# Designing a nanobody against a DUF4440 domain-containing protein

The target is a DUF4440 domain-containing protein from *Halioglobus* sp.

Target sequence: MDQSHHKVLESQERELVSPDSRKNRSRIAELLADNFEEYGSSGKVFRKSDVLASLGSSVNYSLTDFSFRDIAKGITLVKYRSQTEGQVALRSSIWVQSEGNWRLLHHQATVVPHAT

Starting nanobody, numbered sequentially: QVQLVESGGGLVQPGGSLRLSCVDSRSFLGYLNSNWYRQAPGKERELVAALRLDGSTKYADSVKGRFTISRDNAKNTVYLQMRDLKPEDTAVYYCNLYTPTGLVTFPWGQGTQVTVSS

Predicted complex (target, then binder):
């Protein structure tokens, strides 16, 4: 199937948040574009250096409901749902391919409010 | 490498109070979810309290009504106020900070020992 990169991107999304995978700093650095940005809650922008400075993972995520849109050759939008300890978020990522490798360019999540 | 620094533990009698502190050296606290965990000898690390960015909290059943998690973003500090302490609260307490996405996290600190004995 010519859609095999979608499985690669799903696997890479799982690597980025997996406690075991995050022990490998060099691998995590390979998954991020040099100009990677994440728009965080309250408007903070996180960069590649922020991710790499703090790879001690402490929470497990359940990632579900993946969907993919190939926007252009070597540019894919990935969307999915994440859950950890009762907090749910809808996520979007832009992955770009360079020299055969997919790198995360942009990530953002919208936290789904919990009705208490 | 940035590190979390937990403090405020000590030896206390049953019924006593302690306030634990956890300092975020990167001054990101306003953008992070916060947890306190504890680990007693021979047991797994367990979630004690959680404070989310939206202000919601979660507590282990064993500590509800006795423990309060809070934060002071100006001081980059997360607190755990512990009241009515019991011998079963004896453990090393660890804080844990992370972005909701989990891409920016902190390594575990050394923790702070809380000992409750009569």
């Amino acid at each position: 199937m010519d859609q095999s990169h979608h499985k690669v991107l799903e696997s890479q999304e799982r690597e980025l948040v997996s406690p075991d995978s995050r022990k490998n700093r060099s691998r995590i650095a390979e998954l991020l574009a040099d100009n990677f940005e994440e728009y965080g809650s309250s408007g903070k922008v996180f960069r590649k250096s922020d991710v790499l400075a703090s790879l001690g993972s402490s929470v497990n995520y359940s990632l579900t409901d993946f969907s993919f849109r190939d926007i252009a050759k070597g540019i894919t939008l990935v969307k999915y749902r994440s859950q950890t300890e009762g907090q749910v978020a809808l996520r979007s990522s832009i992955w770009v391919q360079s020299e055969g490798n997919w790198r995360l360019l942009h990530h953002q999540a919208t936290v789904v409010p919990h009705a208490t | 490498q940035v590190q979390l620094v937990e403090s405020g533990g000590g030896l206390v009698q049953p019924g006593g109070s302690l306030r634990l502190s956890c300092v975020d050296s990167r001054s990101f606290l306003g953008y992070l979810n916060s947890n306190w965990y504890r680990q007693a000898p021979g047991k797994e690390r367990e979630l004690v309290a959680a404070l989310r960015l939206d202000g919601s909290t979660k507590y282990a059943d064993s500590v509800k009504g006795r423990f309060t998690i809070s934060r002071d973003n100006a001081k980059n500090t997360v607190y755990l106020q512990m009241r009515d302490l019991k011998p079963e609260d004896t453990a090393v307490y660890y804080c844990n900070l992370y972005t909701p996405t989990g891409l920016v996290t902190f390594p575990w600190g050394q923790g702070t020992q809380v000992t409750v004995s009569s």

All structures and binding outcomes here are computational estimates, and none has been measured.

## Candidate 1

The nanobody's Y98, in CDR3, rests against target V59. What does Y98→R do?

The modelled interface improves greatly, and this becomes the parent sequence. R98 keeps the V59 contact, hydrogen-bonds to target Y61 and forms a salt bridge with target E85. The likely advantage is that arginine combines a long stem for packing with a positive tip for the nearby acid.

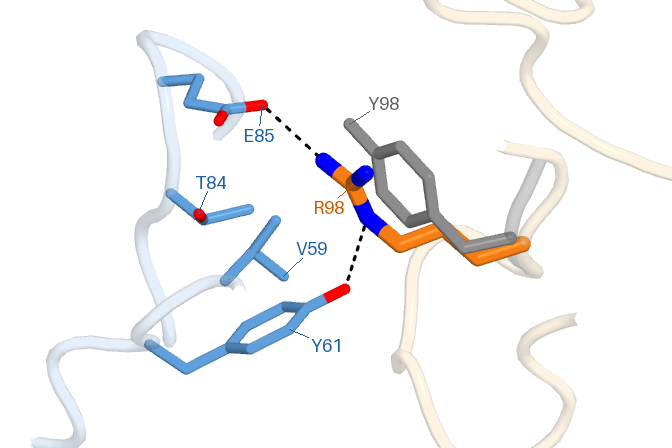
Y98→R near target V59, Y61 and E85, with the old side chain gray, the new one orange and target residues blue. Only one of the repeated predictions is pictured each time, with dashes for its possible hydrogen bonds; a bond that most other predictions lack is treated as absent in the text.

## Candidate 2

T101 in CDR3 hydrogen-bonds to target E38, packs against E38, R91 and H107, and binds R91 through its backbone. How does T101→G fare?

Predicted binding is sharply reduced, and no reliable pose emerges. Glycine gives up both the hydroxyl and the packing surface, and probably loosens the loop.

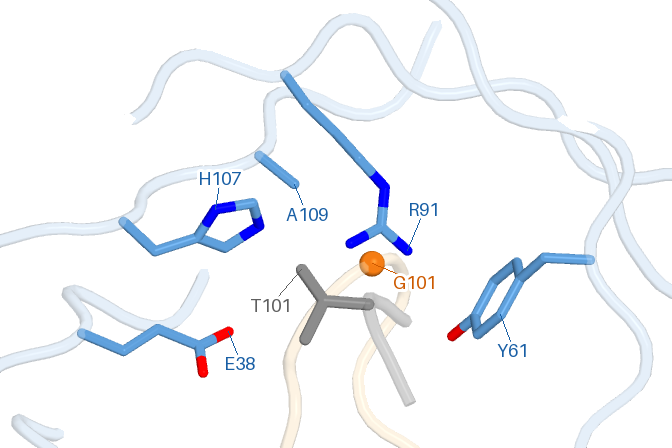
T101→G near target E38, R91 and H107.

## Candidate 3

Y31 in CDR1 lies against target S42 and K44, while V104 in CDR3 touches target F46, D50 and V51. What follows from Y31→G with V104→A?

The pair is predicted to destabilize the complex severely, leaving the nanobody's placement uncertain. Both mutations remove packing surface, and either could be responsible.

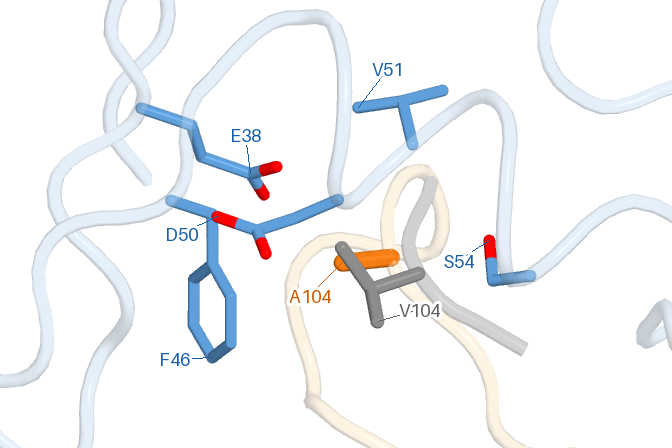
V104→A near target F46, D50 and V51.

## Candidate 4

R52 in CDR2 hydrogen-bonds to the backbone of target E85 and leans on Q87. R98 contacts target V59, Y61 and E85. What if R52→S accompanies R98→A?

The modelled interface deteriorates badly, with no dependable docking. The short replacements probably cannot reach E85, though their separate costs are unknown.

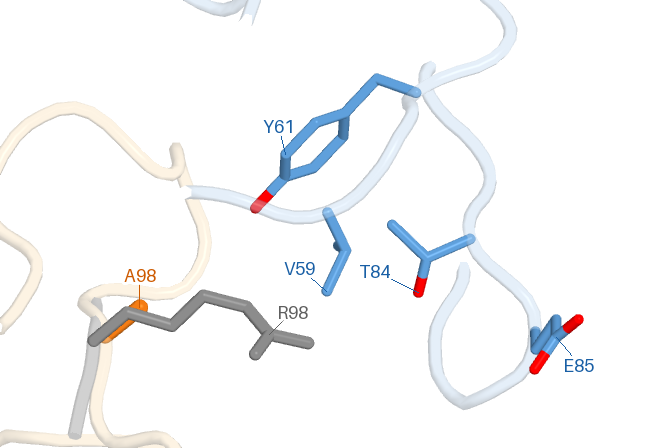
R98→A near target V59, Y61 and E85.

## Candidate 5

R26 in CDR1 forms a salt bridge with target D50 and a hydrogen bond with S54, and R52 contacts target E85 and Q87. How do R26→N and R52→Y perform together?

Predicted binding is reduced. N26 makes no lasting contact, while Y52 keeps arginine's partners and adds target H114. Losing positive charge near target acids may matter, but neither mutation is isolated.

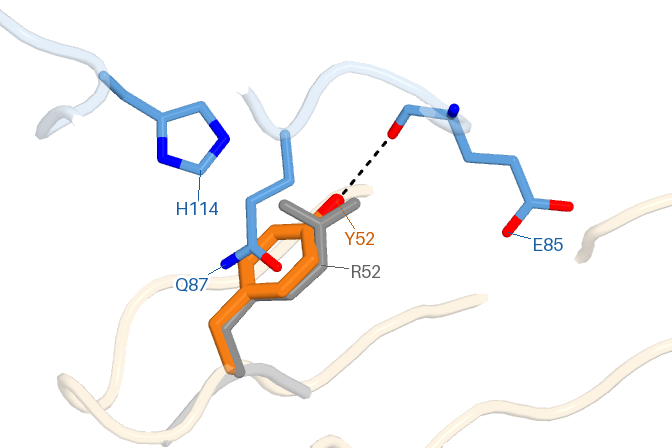
R52→Y near target E85, Q87 and H114.

## Candidate 6

L103 in CDR3 packs against target L16 and H107, its backbone bonded to R22, and R98 pairs with target E85. What comes of R98→K with L103→A?

A large loss of stability is predicted, and the complex cannot be modelled confidently. Lysine keeps the charge but lacks arginine's broad hydrogen-bonding tip, while alanine removes hydrophobic bulk. Either change might explain the loss.

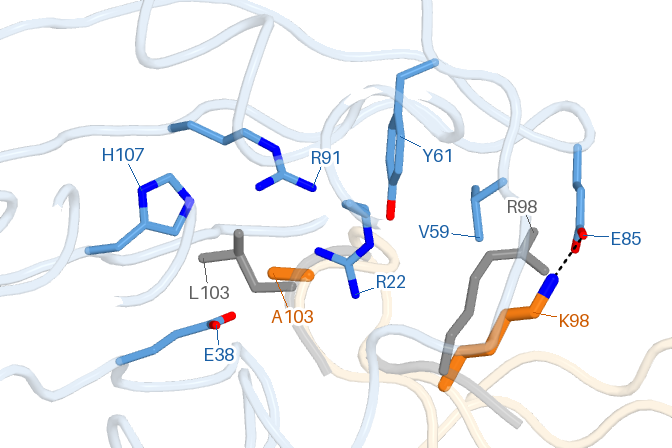
L103→A and R98→K near target R22, E85 and H107.

## Candidate 7

The nanobody's L103 sits against target L16 and H107. What is the effect of its isomer, through L103→I?

Predicted binding falls steeply, and the pose becomes uncertain. Size and hydrophobicity are preserved, so shape is the likely cause: isoleucine branches closer to the backbone.

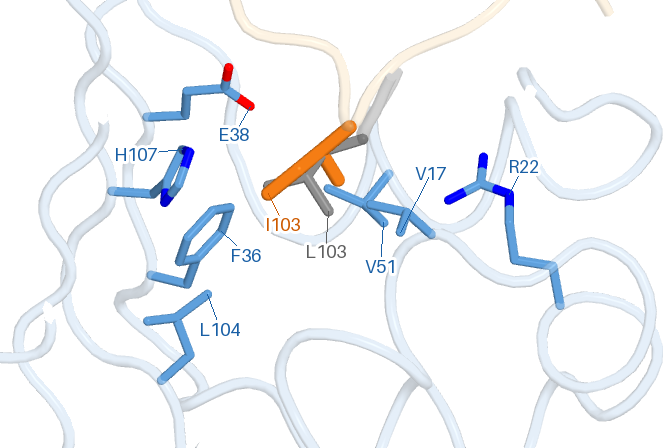
L103→I near target V17, R22 and H107.

## Candidate 8

T99 in CDR3 touches the ring of target F46. What happens with T99→H?

The mutation is predicted to destabilize the complex greatly, and no convincing arrangement is found. Histidine's ring may need more room than this position offers.

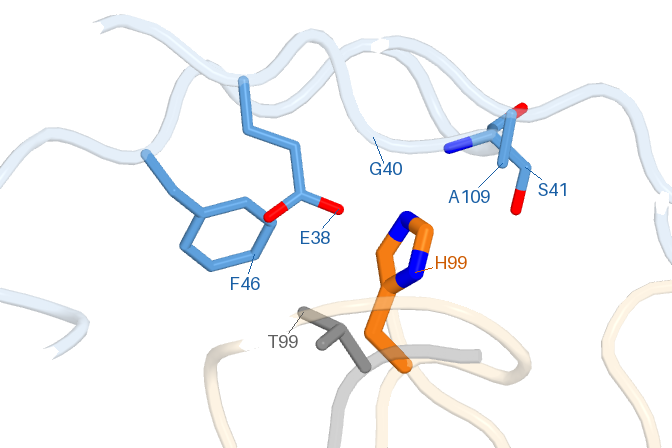
T99→H near target E38, S41 and F46.

## Candidate 9

L32 in CDR1 packs against target F46, and L103 against target L16 and H107. How does the nanobody respond to L32→T with L103→F?

The modelled interface deteriorates markedly. F103 keeps leucine's partners and also reaches target V17, F36, V51 and L104. However, T32 has no stable contact, and the nanobody's R26 salt bridge and Y37 packing disappear. The larger ring may shift the binder, or the lost leucine at 32 may be to blame.

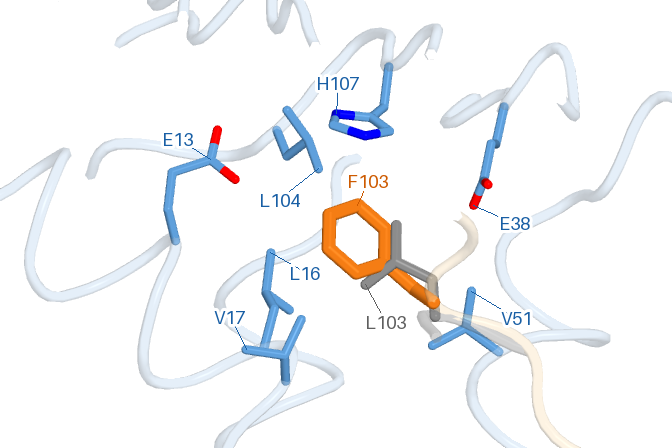
L103→F near target L16, V17, V51 and H107.

## Candidate 10

G30 in CDR1 only grazes target S42, and F106 in CDR3 brushes target S54 and G56. What do G30→P and F106→V change?

Predicted binding is essentially unchanged, so the parent sequence stays. P30 remains peripheral, and the V106 backbone hydrogen-bonds to target S57. The nanobody's T105 gains bonds to S54, but it and P107 lose contact with G56, so gains and losses may cancel.

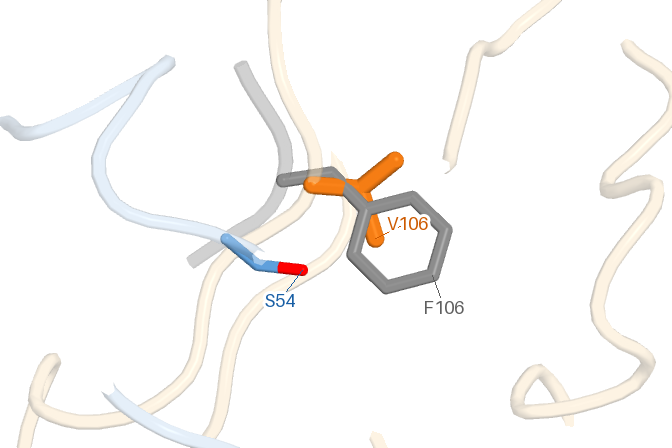
F106→V near target S54.

## Candidate 11

T105 in CDR3 makes backbone-to-backbone hydrogen bonds with target S54 and G56, which neighboring F106 touches lightly. What results from T105→R with F106→P?

The predicted complex is far less stable and has no well-defined pose. Arginine adds bulk, while proline restricts the backbone and removes an amide hydrogen. Either could disturb the pairing with this target loop.

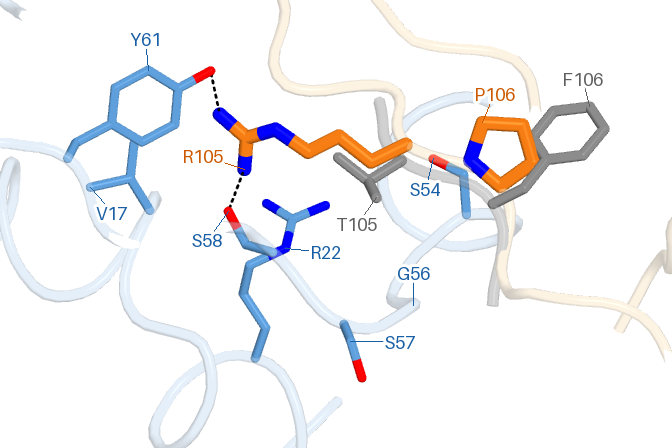
T105→R and F106→P near target S54, G56 and S57.

## Candidate 12

The backbone of G102 in CDR3 hydrogen-bonds to target R22 and Y61. How does G102→E turn out?

Predicted binding is greatly reduced, with no trustworthy placement. A side chain may crowd this close approach, and this one also brings negative charge near target E38.

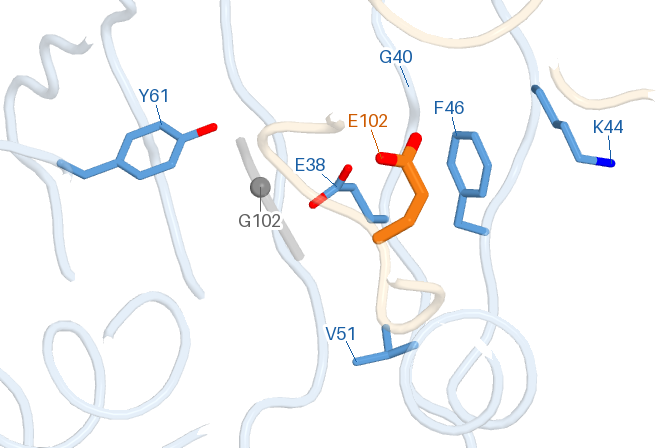
G102→E near target E38, F46 and Y61, laid onto the parent's pose.

## Candidate 13

With the nanobody's G102 still bonded to target R22 and Y61, what does the uncharged replacement G102→F do?

The modelled interface deteriorates severely, and the docking is again unresolved. Charge alone therefore seems insufficient to explain this position, which probably needs glycine's small size or backbone freedom.

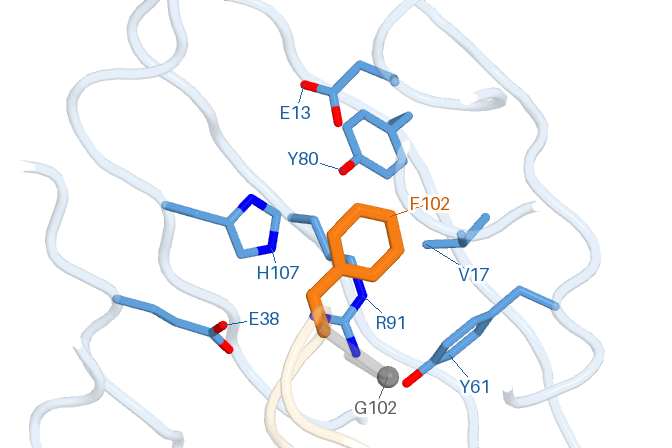
G102→F near target E38, Y61 and R91.

## Candidate 14

N33 in CDR1 hydrogen-bonds to target Q87. What is the effect of N33→Y?

It is predicted to destabilize the complex substantially. Y33 still bonds to Q87 and also packs against it, but the nanobody's R52 and K58 lose their contacts with target E85. The ring may push CDR2 away from that acid.

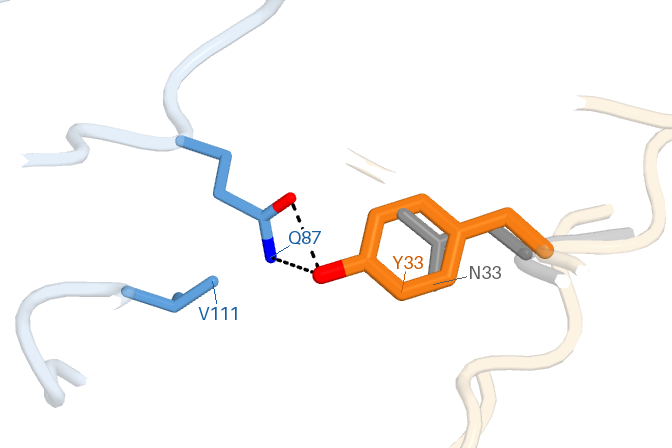
N33→Y near target Q87 and V111.

## Candidate 15

F28 in CDR1 rests on target K44. What does adding a hydroxyl through F28→Y do?

Predicted binding stays about the same, and the parent sequence is kept. Y28 trades the K44 contact for a hydrogen bond to target D50, while the nanobody's R26 loses its salt bridge to D50. One interaction appears to replace another.

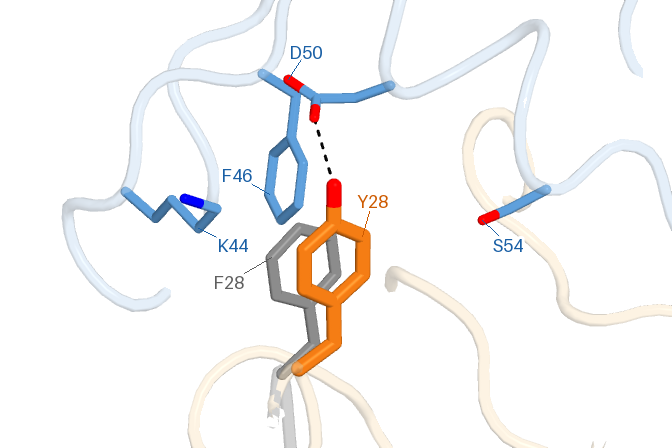
F28→Y near target K44, F46 and D50.

## Candidate 16

The nanobody's Y31 covers target S42 and K44, and its T99 meets target F46. How do Y31→I and T99→Y fare together?

The modelled interface becomes much poorer, with no credible pose. Crowding at 99 would agree with the histidine result, but losing the ring at 31 could also contribute.

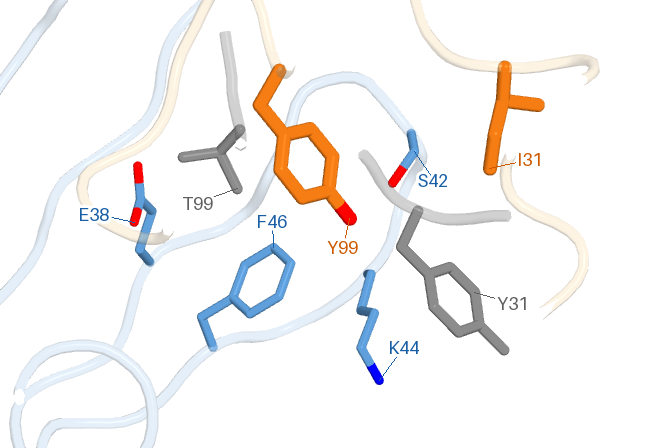
T99→Y and Y31→I near target S42, K44 and F46.

## Candidate 17

The nanobody's T101 fits against target E38, R91 and H107, hydrogen-bonding to the first two. What happens with T101→Q?

Predicted binding drops heavily, and the nanobody finds no settled position. Glutamine is polar too, but longer. Together with the glycine result, this suggests a site suited to threonine's compact shape and short-reaching hydroxyl.

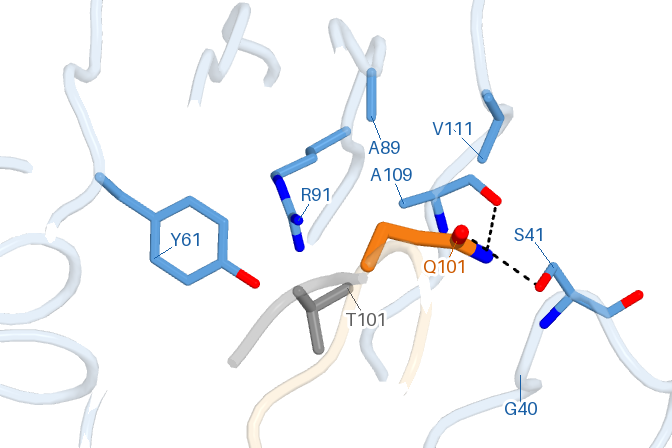
T101→Q near target Y61, R91 and A109.

## Candidate 18

The nanobody's R26 bonds to target D50 and S54, while F106 skims target S54 and G56. What comes of combining R26→N with F106→V?

The pair is predicted to stabilize the complex and enters the parent sequence. N26 has no persistent contact, but the V106 backbone bonds to target S57. The nanobody's T105 exchanges its backbone pairing with S54 and G56 for other hydrogen bonds to S54, and its Q1 meets target A53.

This edge of the interface may settle better, although the contacts do not clearly explain the gain. Neither mutation is tested alone, and neither gives a gain with its earlier partner.

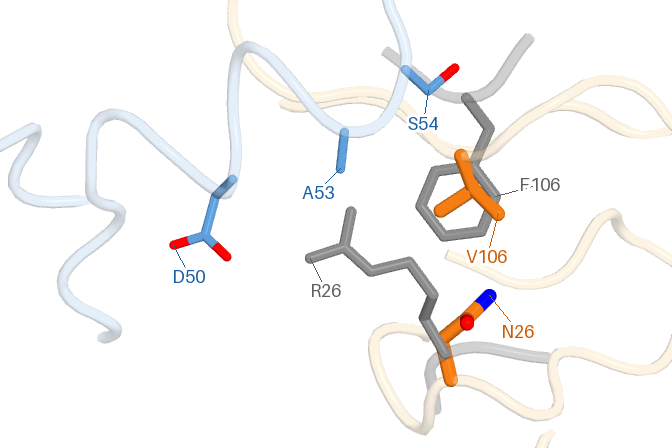
F106→V and R26→N near target D50, A53 and S54.

## Candidate 19

In the new parent sequence, the G102 backbone hydrogen-bonds to target Y61. What does G102→E do in this setting?

The modelled interface deteriorates sharply. E102 packs against target E38, G40 and F46 and hydrogen-bonds to S41, but the Y61 bond is gone, as is the bond from the nanobody's N33 to target Q87. Accommodating a side chain here apparently displaces the binder.

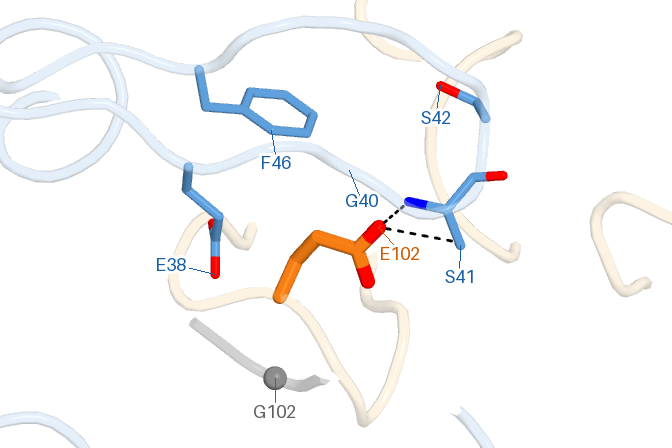
G102→E near target E38, S41 and F46, with the parent laid onto the candidate's pose.

## The best design

Candidate 18 is the best overall, carrying R26→N, Y98→R and F106→V. Its interface is modelled confidently, and predicted binding is greatly improved over the start.

Final sequence: QVQLVESGGGLVQPGGSLRLSCVDSNSFLGYLNSNWYRQAPGKERELVAALRLDGSTKYADSVKGRFTISRDNAKNTVYLQMRDLKPEDTAVYYCNLRTPTGLVTVPWGQGTQVTVSS

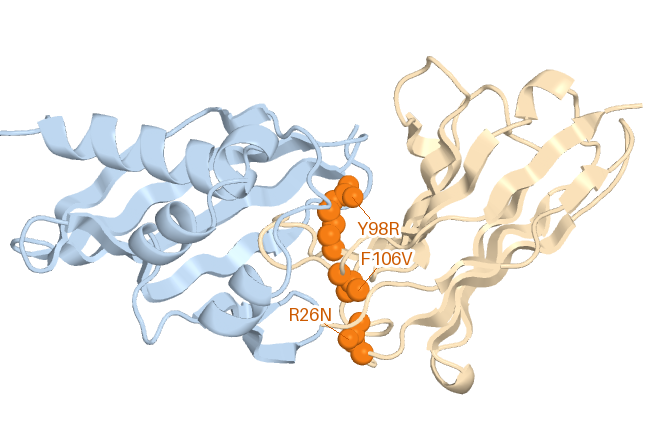
The whole final complex, with the target pale blue, the nanobody pale orange and mutated side chains as orange spheres.

## What this target wants

The predictions favor a closely fitted CDR3. They want arginine at 98 to span target V59 and E85, compact threonines at 99 against target F46 and at 101 against target E38, glycine at 102 beside target Y61, and leucine at 103 against target L16 and H107.

Around that core, they favor a small polar N33 facing target Q87, with the nanobody's Y37, R52 and K58 gathered around target E85. The packing residues Y31, L32 and V104 and the hydrogen-bonding T105 also seem worth keeping, although they are changed only in pairs. Nanobody positions 26, 28, 30 and 106 appear more tolerant.

The models argue against rings at 33 or 99, side chains at 102, and reshaping 101 or 103. Extra contacts at one residue are no sign of better predicted binding when its neighbors lose theirs.